# Side-chain replacements in a minibinder against a cyanovirin-N domain protein

The target was a cyanovirin-N domain-containing protein from Alternaria sect. Alternaria.

Target sequence: MKLHFAISCLAIATTTQAASYWCKCTGGSDVDIAGITYSCCSNGVSIPNKGTLTGQFFNKHKDCVVDAGSPLDVTSNSFANCCRGDPRAKLNGAQCNPN

Starting binder sequence: LPEASDEQLAGLADFIREVLREEGLSDADPDSVTVAELRELSREAAPEVREAVYLAAVGESEDVIGMAFLIYNAMLYARRQAQ

Structure prediction before any mutation:
Amino acid sequence: MKLHFAISCLAIATTTQAASYWCKCTGGSDVDIAGITYSCCSNGVSIPNKGTLTGQFFNKHKDCVVDAGSPLDVTSNSFANCCRGDPRAKLNGAQCNPN
Amino acid sequence: LPEASDEQLAGLADFIREVLREEGLSDADPDSVTVAELRELSREAAPEVREAVYLAAVGESEDVIGMAFLIYNAMLYARRQAQ
């Protein structure tokens, strides 16, 4: 119900379904994932037609919390492009999950 | 960027070692972190890394744990390039 609360109970000028996504680079060592996830999070990832999306890095899970202003698959792909593009490691992509 | 002092870099090295020990990164080697590497990064790394080393060394960031991960990743990258 938490994922659906805001949609089903709200007036026409309502909140979105998900408030945030939790994004993390994938496909490398834990050190490389943490460092590059932080880099992508703090510098931001390019969202098509919307510009740069930055986030808040959380050290406990070593992931990046970003606003869910775009669809999950668009956001995840943009984060993945940042992860794959970093020259410091050969990361495979990213995963983003709704909050 | 101004250069951080040797004392500031020594403090940063200790902080990075502590972060690596406490944050549970299974592939980290905290004891391998050296001040000489931090000095080299502060001069020769990409601008993002040089800024992170300086800001973390002088204590001017609220994101210092994340910066520690970035700096250590950059350190490993520099080691790989030197091989």

All structures and binding effects described here were computed rather than measured, and may be mistaken.

Step 1. The binder bearing V49M and R80H was predicted to fall far short of the starting design. Binder Arg80, on helix 4, had formed a salt bridge with target Asp32 and a hydrogen bond to the backbone of target Arg88, which Val49 only grazed. The variant had no reliable binding pose. A shorter, mostly neutral histidine probably could not sustain the salt bridge, although methionine may also have contributed.

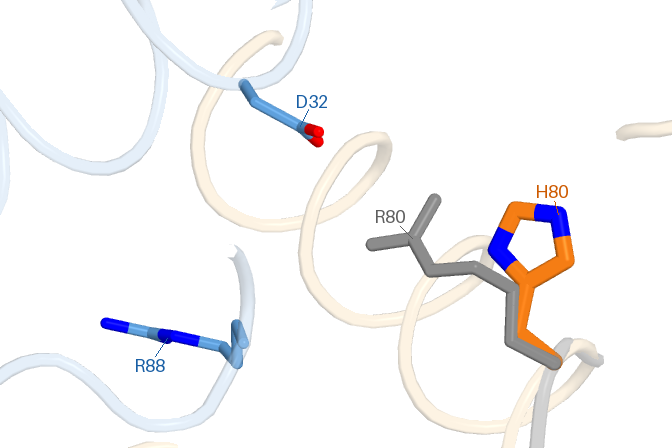
R80H is overlaid on the earlier pose near target Asp32 and Arg88, with the old side chain gray, the new one orange and target residues blue. In every panel, a dashed line is a polar contact in that particular model; the text goes by what most predictions agree on, which may be fewer bonds.

Step 2. Following E23D and L70V, the modelled complex was much less stable, and the starting design remained the current lead. Binder Glu23, on helix 1, had paired with target Lys62, while Leu70, on helix 4, lay against target Tyr38. Both replacements preserved chemical character but shortened the side chain. No dependable pose emerged, suggesting that reach mattered at one or both sites.

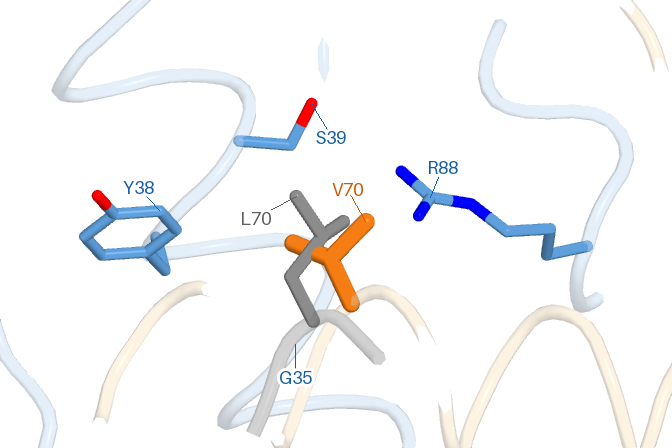
L70V is shown with target Gly35, Tyr38, Ser39 and Arg88.

Step 3. For E51A, the predicted effect on binding was favorable, and this variant became the current lead. Neither glutamate nor alanine at this helix 3 position touched the target consistently, so the contacts did not explain the gain. Alanine may have stabilized the helix or removed an unhelpful charge.

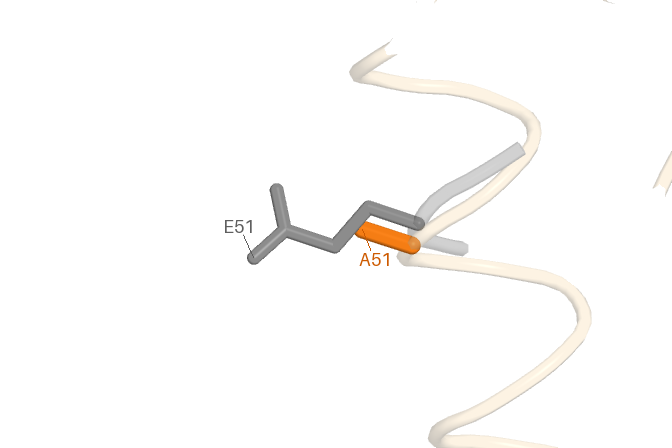
E51A is shown with no target residue close enough to draw.

Step 4. Where L25A and D63Q were made, predicted affinity dropped steeply, and the current lead was kept. Both positions lay in binder loops, Leu25 resting against target Asp30, Val31 and Lys62, and Asp63 against target Tyr38. The variant could not be placed with confidence. Alanine removed most of a nonpolar side chain, a plausible cost that could not be separated from the change at position 63.

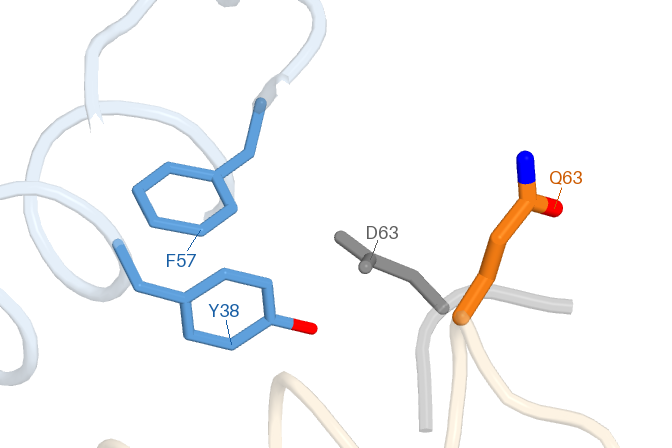
D63Q is overlaid on the earlier pose beside target Tyr38 and Phe57.

Step 5. The next replacements were D27W and N73Y. They greatly harmed predicted binding and were discarded. In a binder loop, Asp27 had hydrogen-bonded to target Ser29 and the backbone of target Val31. On helix 4, Asn73 had hydrogen-bonded to target Asp32 and Arg88. Large aromatic rings may have crowded these polar sites, but no trustworthy pose was available to confirm this.

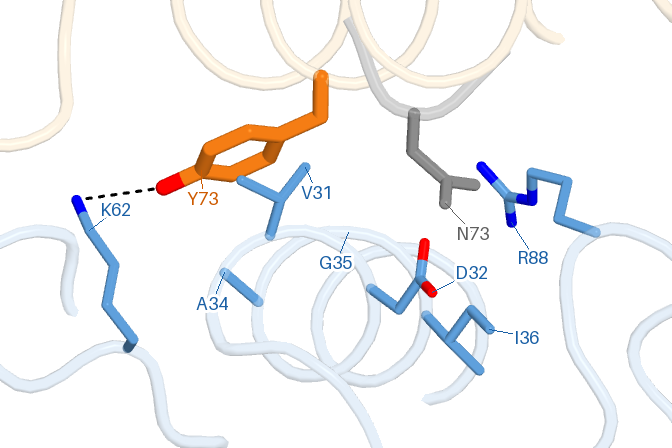
N73Y is shown among target Val31, Asp32, Gly35, Ile36 and Arg88.

Step 6. Following F69R and Y77K, computed binding was sharply reduced, and the current lead stood. On binder helix 4, Phe69 had nestled against target Ala34, Phe57 and Lys62, and Tyr77 against target Pro87 and Arg88. The variant's placement was uncertain. Each replacement traded a flat packing surface for a positive charge near a basic target residue, so either could have been costly.

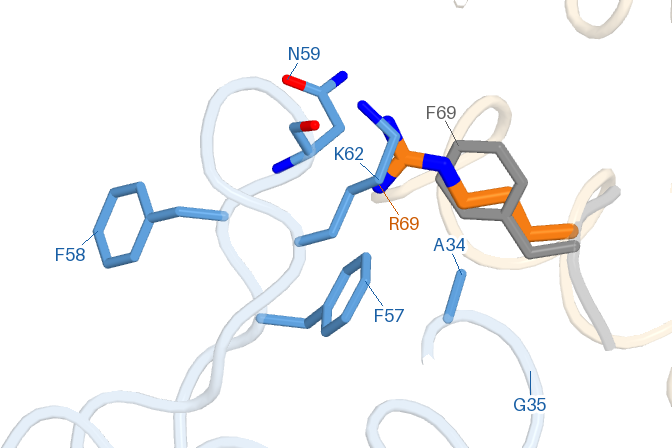
F69R is overlaid on the earlier pose near target Ala34, Phe57, Asn59 and Lys62.

Step 7. The binder bearing M67F and N73E was predicted to outperform the current lead by a wide margin, and replaced it. Binder Phe67 lay against target Tyr38, as methionine had. Glu73 exchanged the asparagine's hydrogen bonds for a salt bridge with target Arg88 and packed against target Val31, Asp32, Gly35, Ile36 and Arg88. Its length and charge plausibly outweighed repulsion from nearby Asp32, although this step did not separate the two replacements.

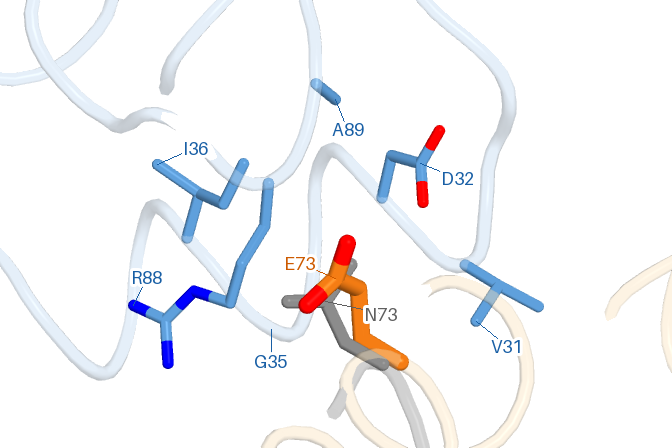
N73E is shown with target Val31, Asp32, Gly35, Ile36 and Arg88.

Step 8. Following E23Q and L25V, the complex was computed to be far less stable, and neither replacement was kept. Glutamine removed the charge with which binder Glu23 had engaged target Lys62. Valine shortened the side chain that had spanned target Asp30, Val31 and Lys62. With no convincing pose, the loss could not be assigned to either.

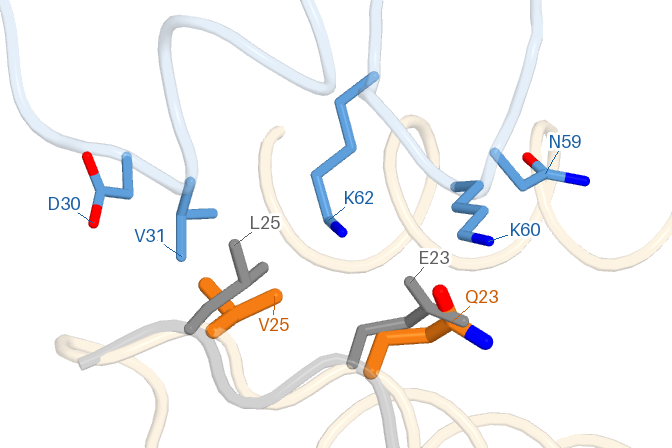
L25V and E23Q are shown near target Asp30, Val31, Asn59 and Lys62.

Step 9. For E23A and L70F, the prediction was strongly unfavorable, leaving the current lead unchanged. Alanine could not reproduce the salt bridge from binder Glu23 to target Lys62, and phenylalanine put a rigid ring where Leu70 had met target Tyr38. No reliable pose was found. Since valine had also been part of a weaker variant, position 70 may have required a particular shape as well as a nonpolar surface.

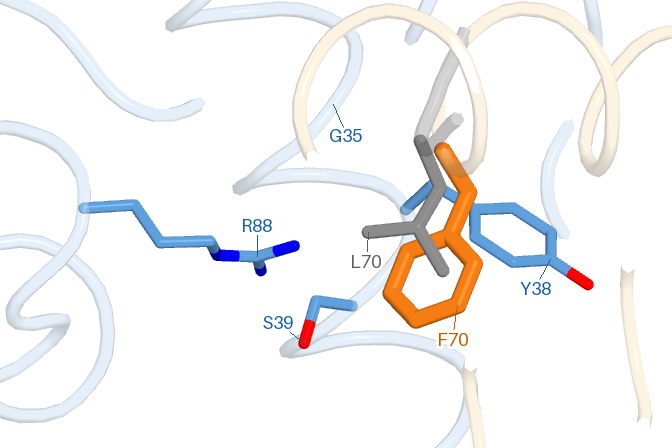
L70F is shown beside target Gly35, Tyr38, Ser39 and Arg88.

Step 10. Where A45G alone was made, expected affinity fell markedly, and alanine was retained. This binder loop position had no lasting contact with the target before or after, so the contacts offered no explanation. Glycine may have loosened the loop leading into helix 3.

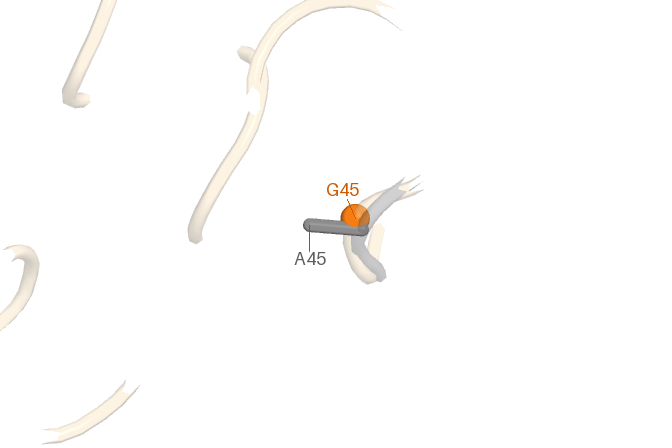
A45G is shown with the old binder overlaid on the new pose and no target residue near enough to draw.

Step 11. The next pair was E48H and D63Y. It severely weakened predicted binding and was set aside. Binder Glu48, on helix 3, had hydrogen-bonded to target Ser39 and Asn43 and formed a salt bridge with target Arg88. Binder Asp63 had both touched and hydrogen-bonded to target Tyr38. The variant lacked a credible pose, perhaps because histidine could not supply the negative charge or tyrosine fitted poorly.

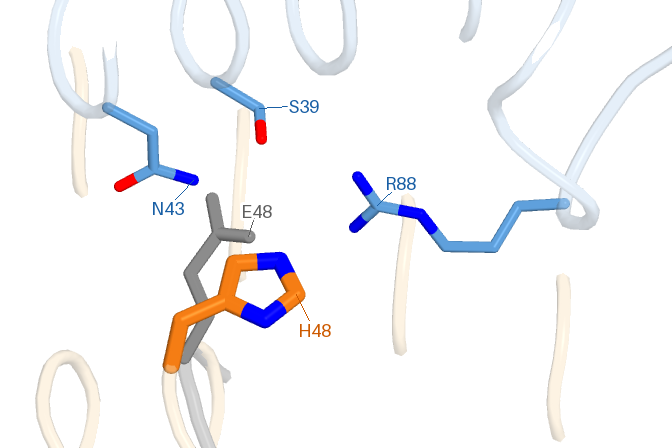
E48H is shown with target Ser39, Asn43 and Arg88.

Step 12. Following Q8E and F67M, predicted binding was enhanced, and the variant became the current lead. Position 8, on binder helix 1, made no persistent target contact in either form, and the restored Met67 still lay against target Tyr38. Elsewhere, binder Glu23 gained a hydrogen bond to target Asn59 and lost its salt bridge with target Lys62. The source of the gain was unclear, but Phe67 proved dispensable, which pointed toward Glu73 as the useful change in step 7.

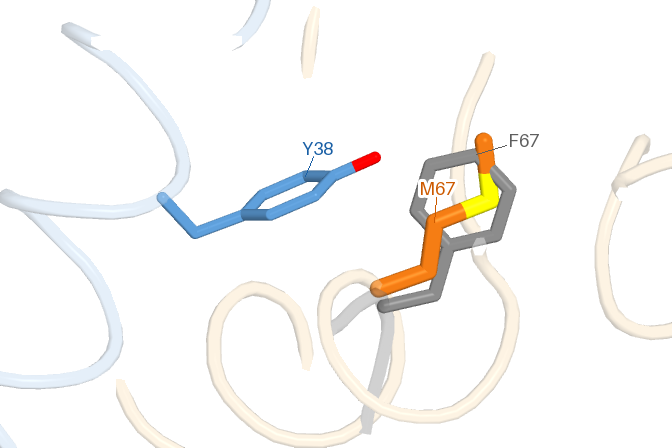
F67M is shown beside target Tyr38.

Step 13. The binder bearing G66A and E73D was predicted to perform far below the current lead and was dropped. Binder Gly66, on helix 4, had only brushed target Tyr38 and Phe57, where an added methyl group might have lacked room. Aspartate kept the charge of Glu73 but shortened its reach, perhaps weakening the pairing with target Arg88. Without a dependable pose, both explanations remained tentative.

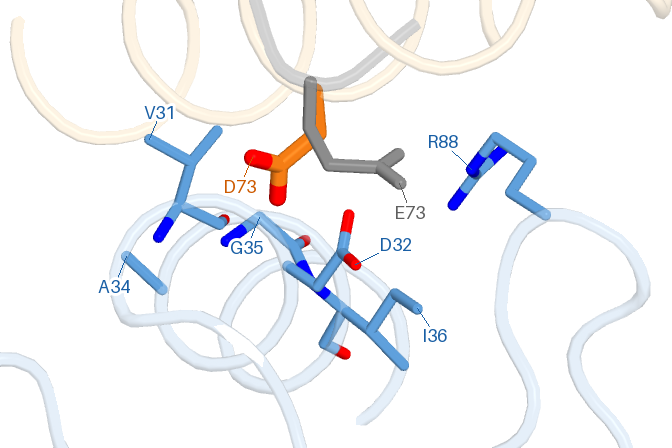
E73D is overlaid on the earlier pose among target Val31, Asp32, Gly35 and Arg88.

Step 14. Following D27P and Y77R, the predicted complex was much less stable, and the current lead remained. Binder Asp27 had hydrogen-bonded to the backbone of target Asp30 and Val31, whereas proline offered no polar side chain and would constrain the loop. Arginine, like lysine earlier, introduced a positive charge where binder Tyr77 had lain against target Arg88. The variant's pose was too uncertain to interpret.

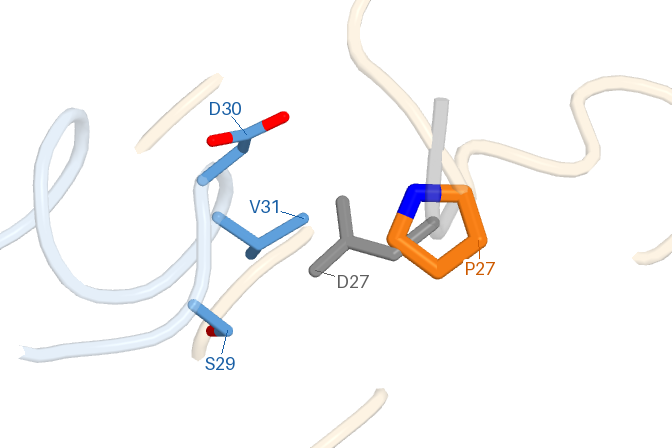
D27P is shown beside target Ser29, Asp30 and Val31.

Step 15. For I65V and L70Y, the computed result was strongly unfavorable, and neither was adopted. Binder Val65 still touched target Asn59, and Tyr70 extended beyond target Tyr38 to Ser39 and Arg88. Binder Glu23 regained its salt bridge with target Lys62 but lost its backbone hydrogen bond there. Binder Leu25 also lost contact with Lys62, and Glu48 lost its hydrogen bond to Ser39. The larger ring may have gained contacts at its neighbors' expense.

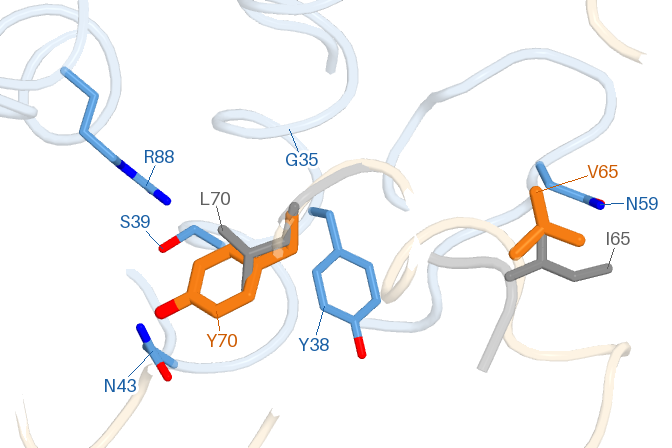
L70Y and I65V are shown with target Tyr38, Ser39, Asn59 and Arg88.

Step 16. Where D27S and I65V were made, modelled affinity fell heavily, and the current lead held. Serine was shorter than binder Asp27 and lacked the carboxylate suited to the backbone of target Asp30 and Val31. Removing the like charge near Asp30 brought no evident rescue. However, no reliable pose was obtained, and trimming binder Ile65 beside target Asn59 could also have contributed.

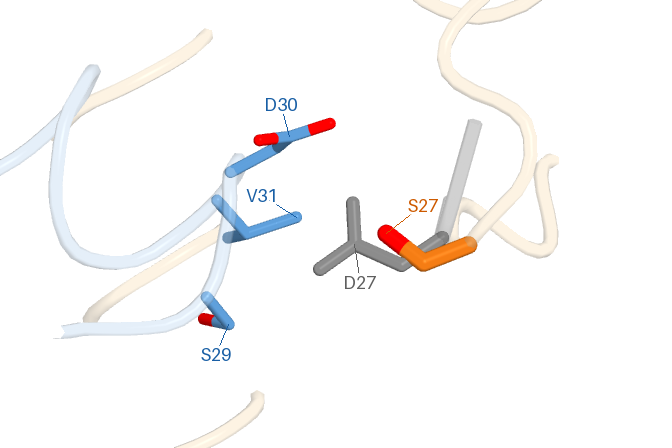
D27S is overlaid on the earlier pose near target Ser29, Asp30 and Val31.

Step 17. This step combined L25V and E73S. The pair greatly impaired predicted binding and was not retained. Binder Val25 kept contact with target Val31 but no longer reached Asp30 or Lys62. Binder Ser73 lost the salt bridge to target Arg88 and only skimmed Val31, Asp32 and Gly35. Binder Phe69 also lost contact with target Phe57, suggesting that the smaller side chains loosened the wider interface.

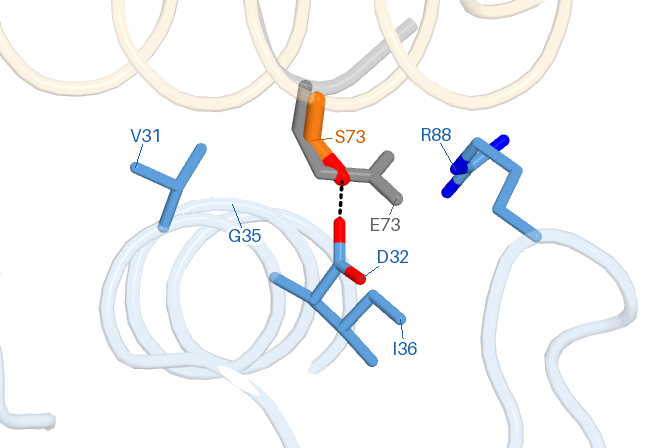
E73S is shown with target Val31, Asp32, Gly35, Ile36 and Arg88.

The best design overall came from step 12 and carried Q8E, E51A and N73E. It had a confidently modelled interface and was predicted to bind far better than the starting design.

Final binder sequence: LPEASDEELAGLADFIREVLREEGLSDADPDSVTVAELRELSREAAPEVRAAVYLAAVGESEDVIGMAFLIYEAMLYARRQAQ

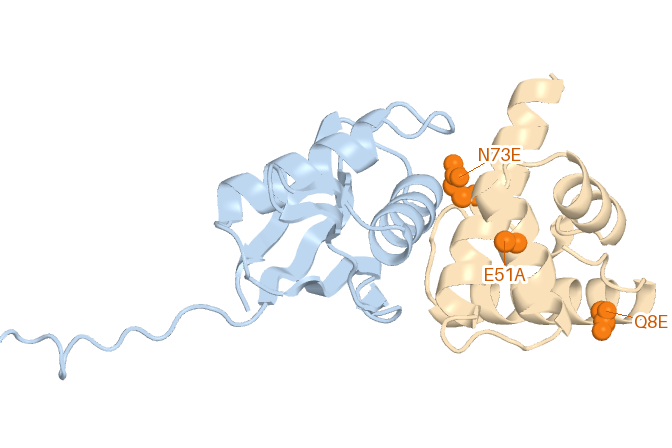
The final complex is shown with the target pale blue, the binder pale orange and the side chains that differ from the start as orange spheres.

Against this target, the predictions favored an interface built around binder helix 4. Glutamates at binder positions 48 and 73 paired with target Arg88, while Arg80 answered target Asp32. Nonpolar and aromatic side chains supplied the packing: Met67 and Leu70 on target Tyr38, Phe69 on target Ala34 and Phe57, Tyr72 and Leu76 on target Val31, and Tyr77 on target Arg88. Binder Asp63 and Ile65 added contacts with target Tyr38 and Asn59, respectively. Along the other edge, Glu23 hydrogen-bonded to target Asn59 and Lys62, Leu25 covered target Val31, and Ser26 and Asp27 made polar contacts around target Asp30. Away from the interface, the predictions favored alanine at binder positions 45 and 51.

They disfavored shorter side chains at binder positions 23, 25 and 73, aromatic rings at 70 and 73, positive charges at 69 and 77, and the replacements tried for Asp27, Glu48, Asp63, Ile65, Gly66, Leu70 and Arg80. Because these changes were all made in pairs, the warnings apply most firmly to the combinations tested.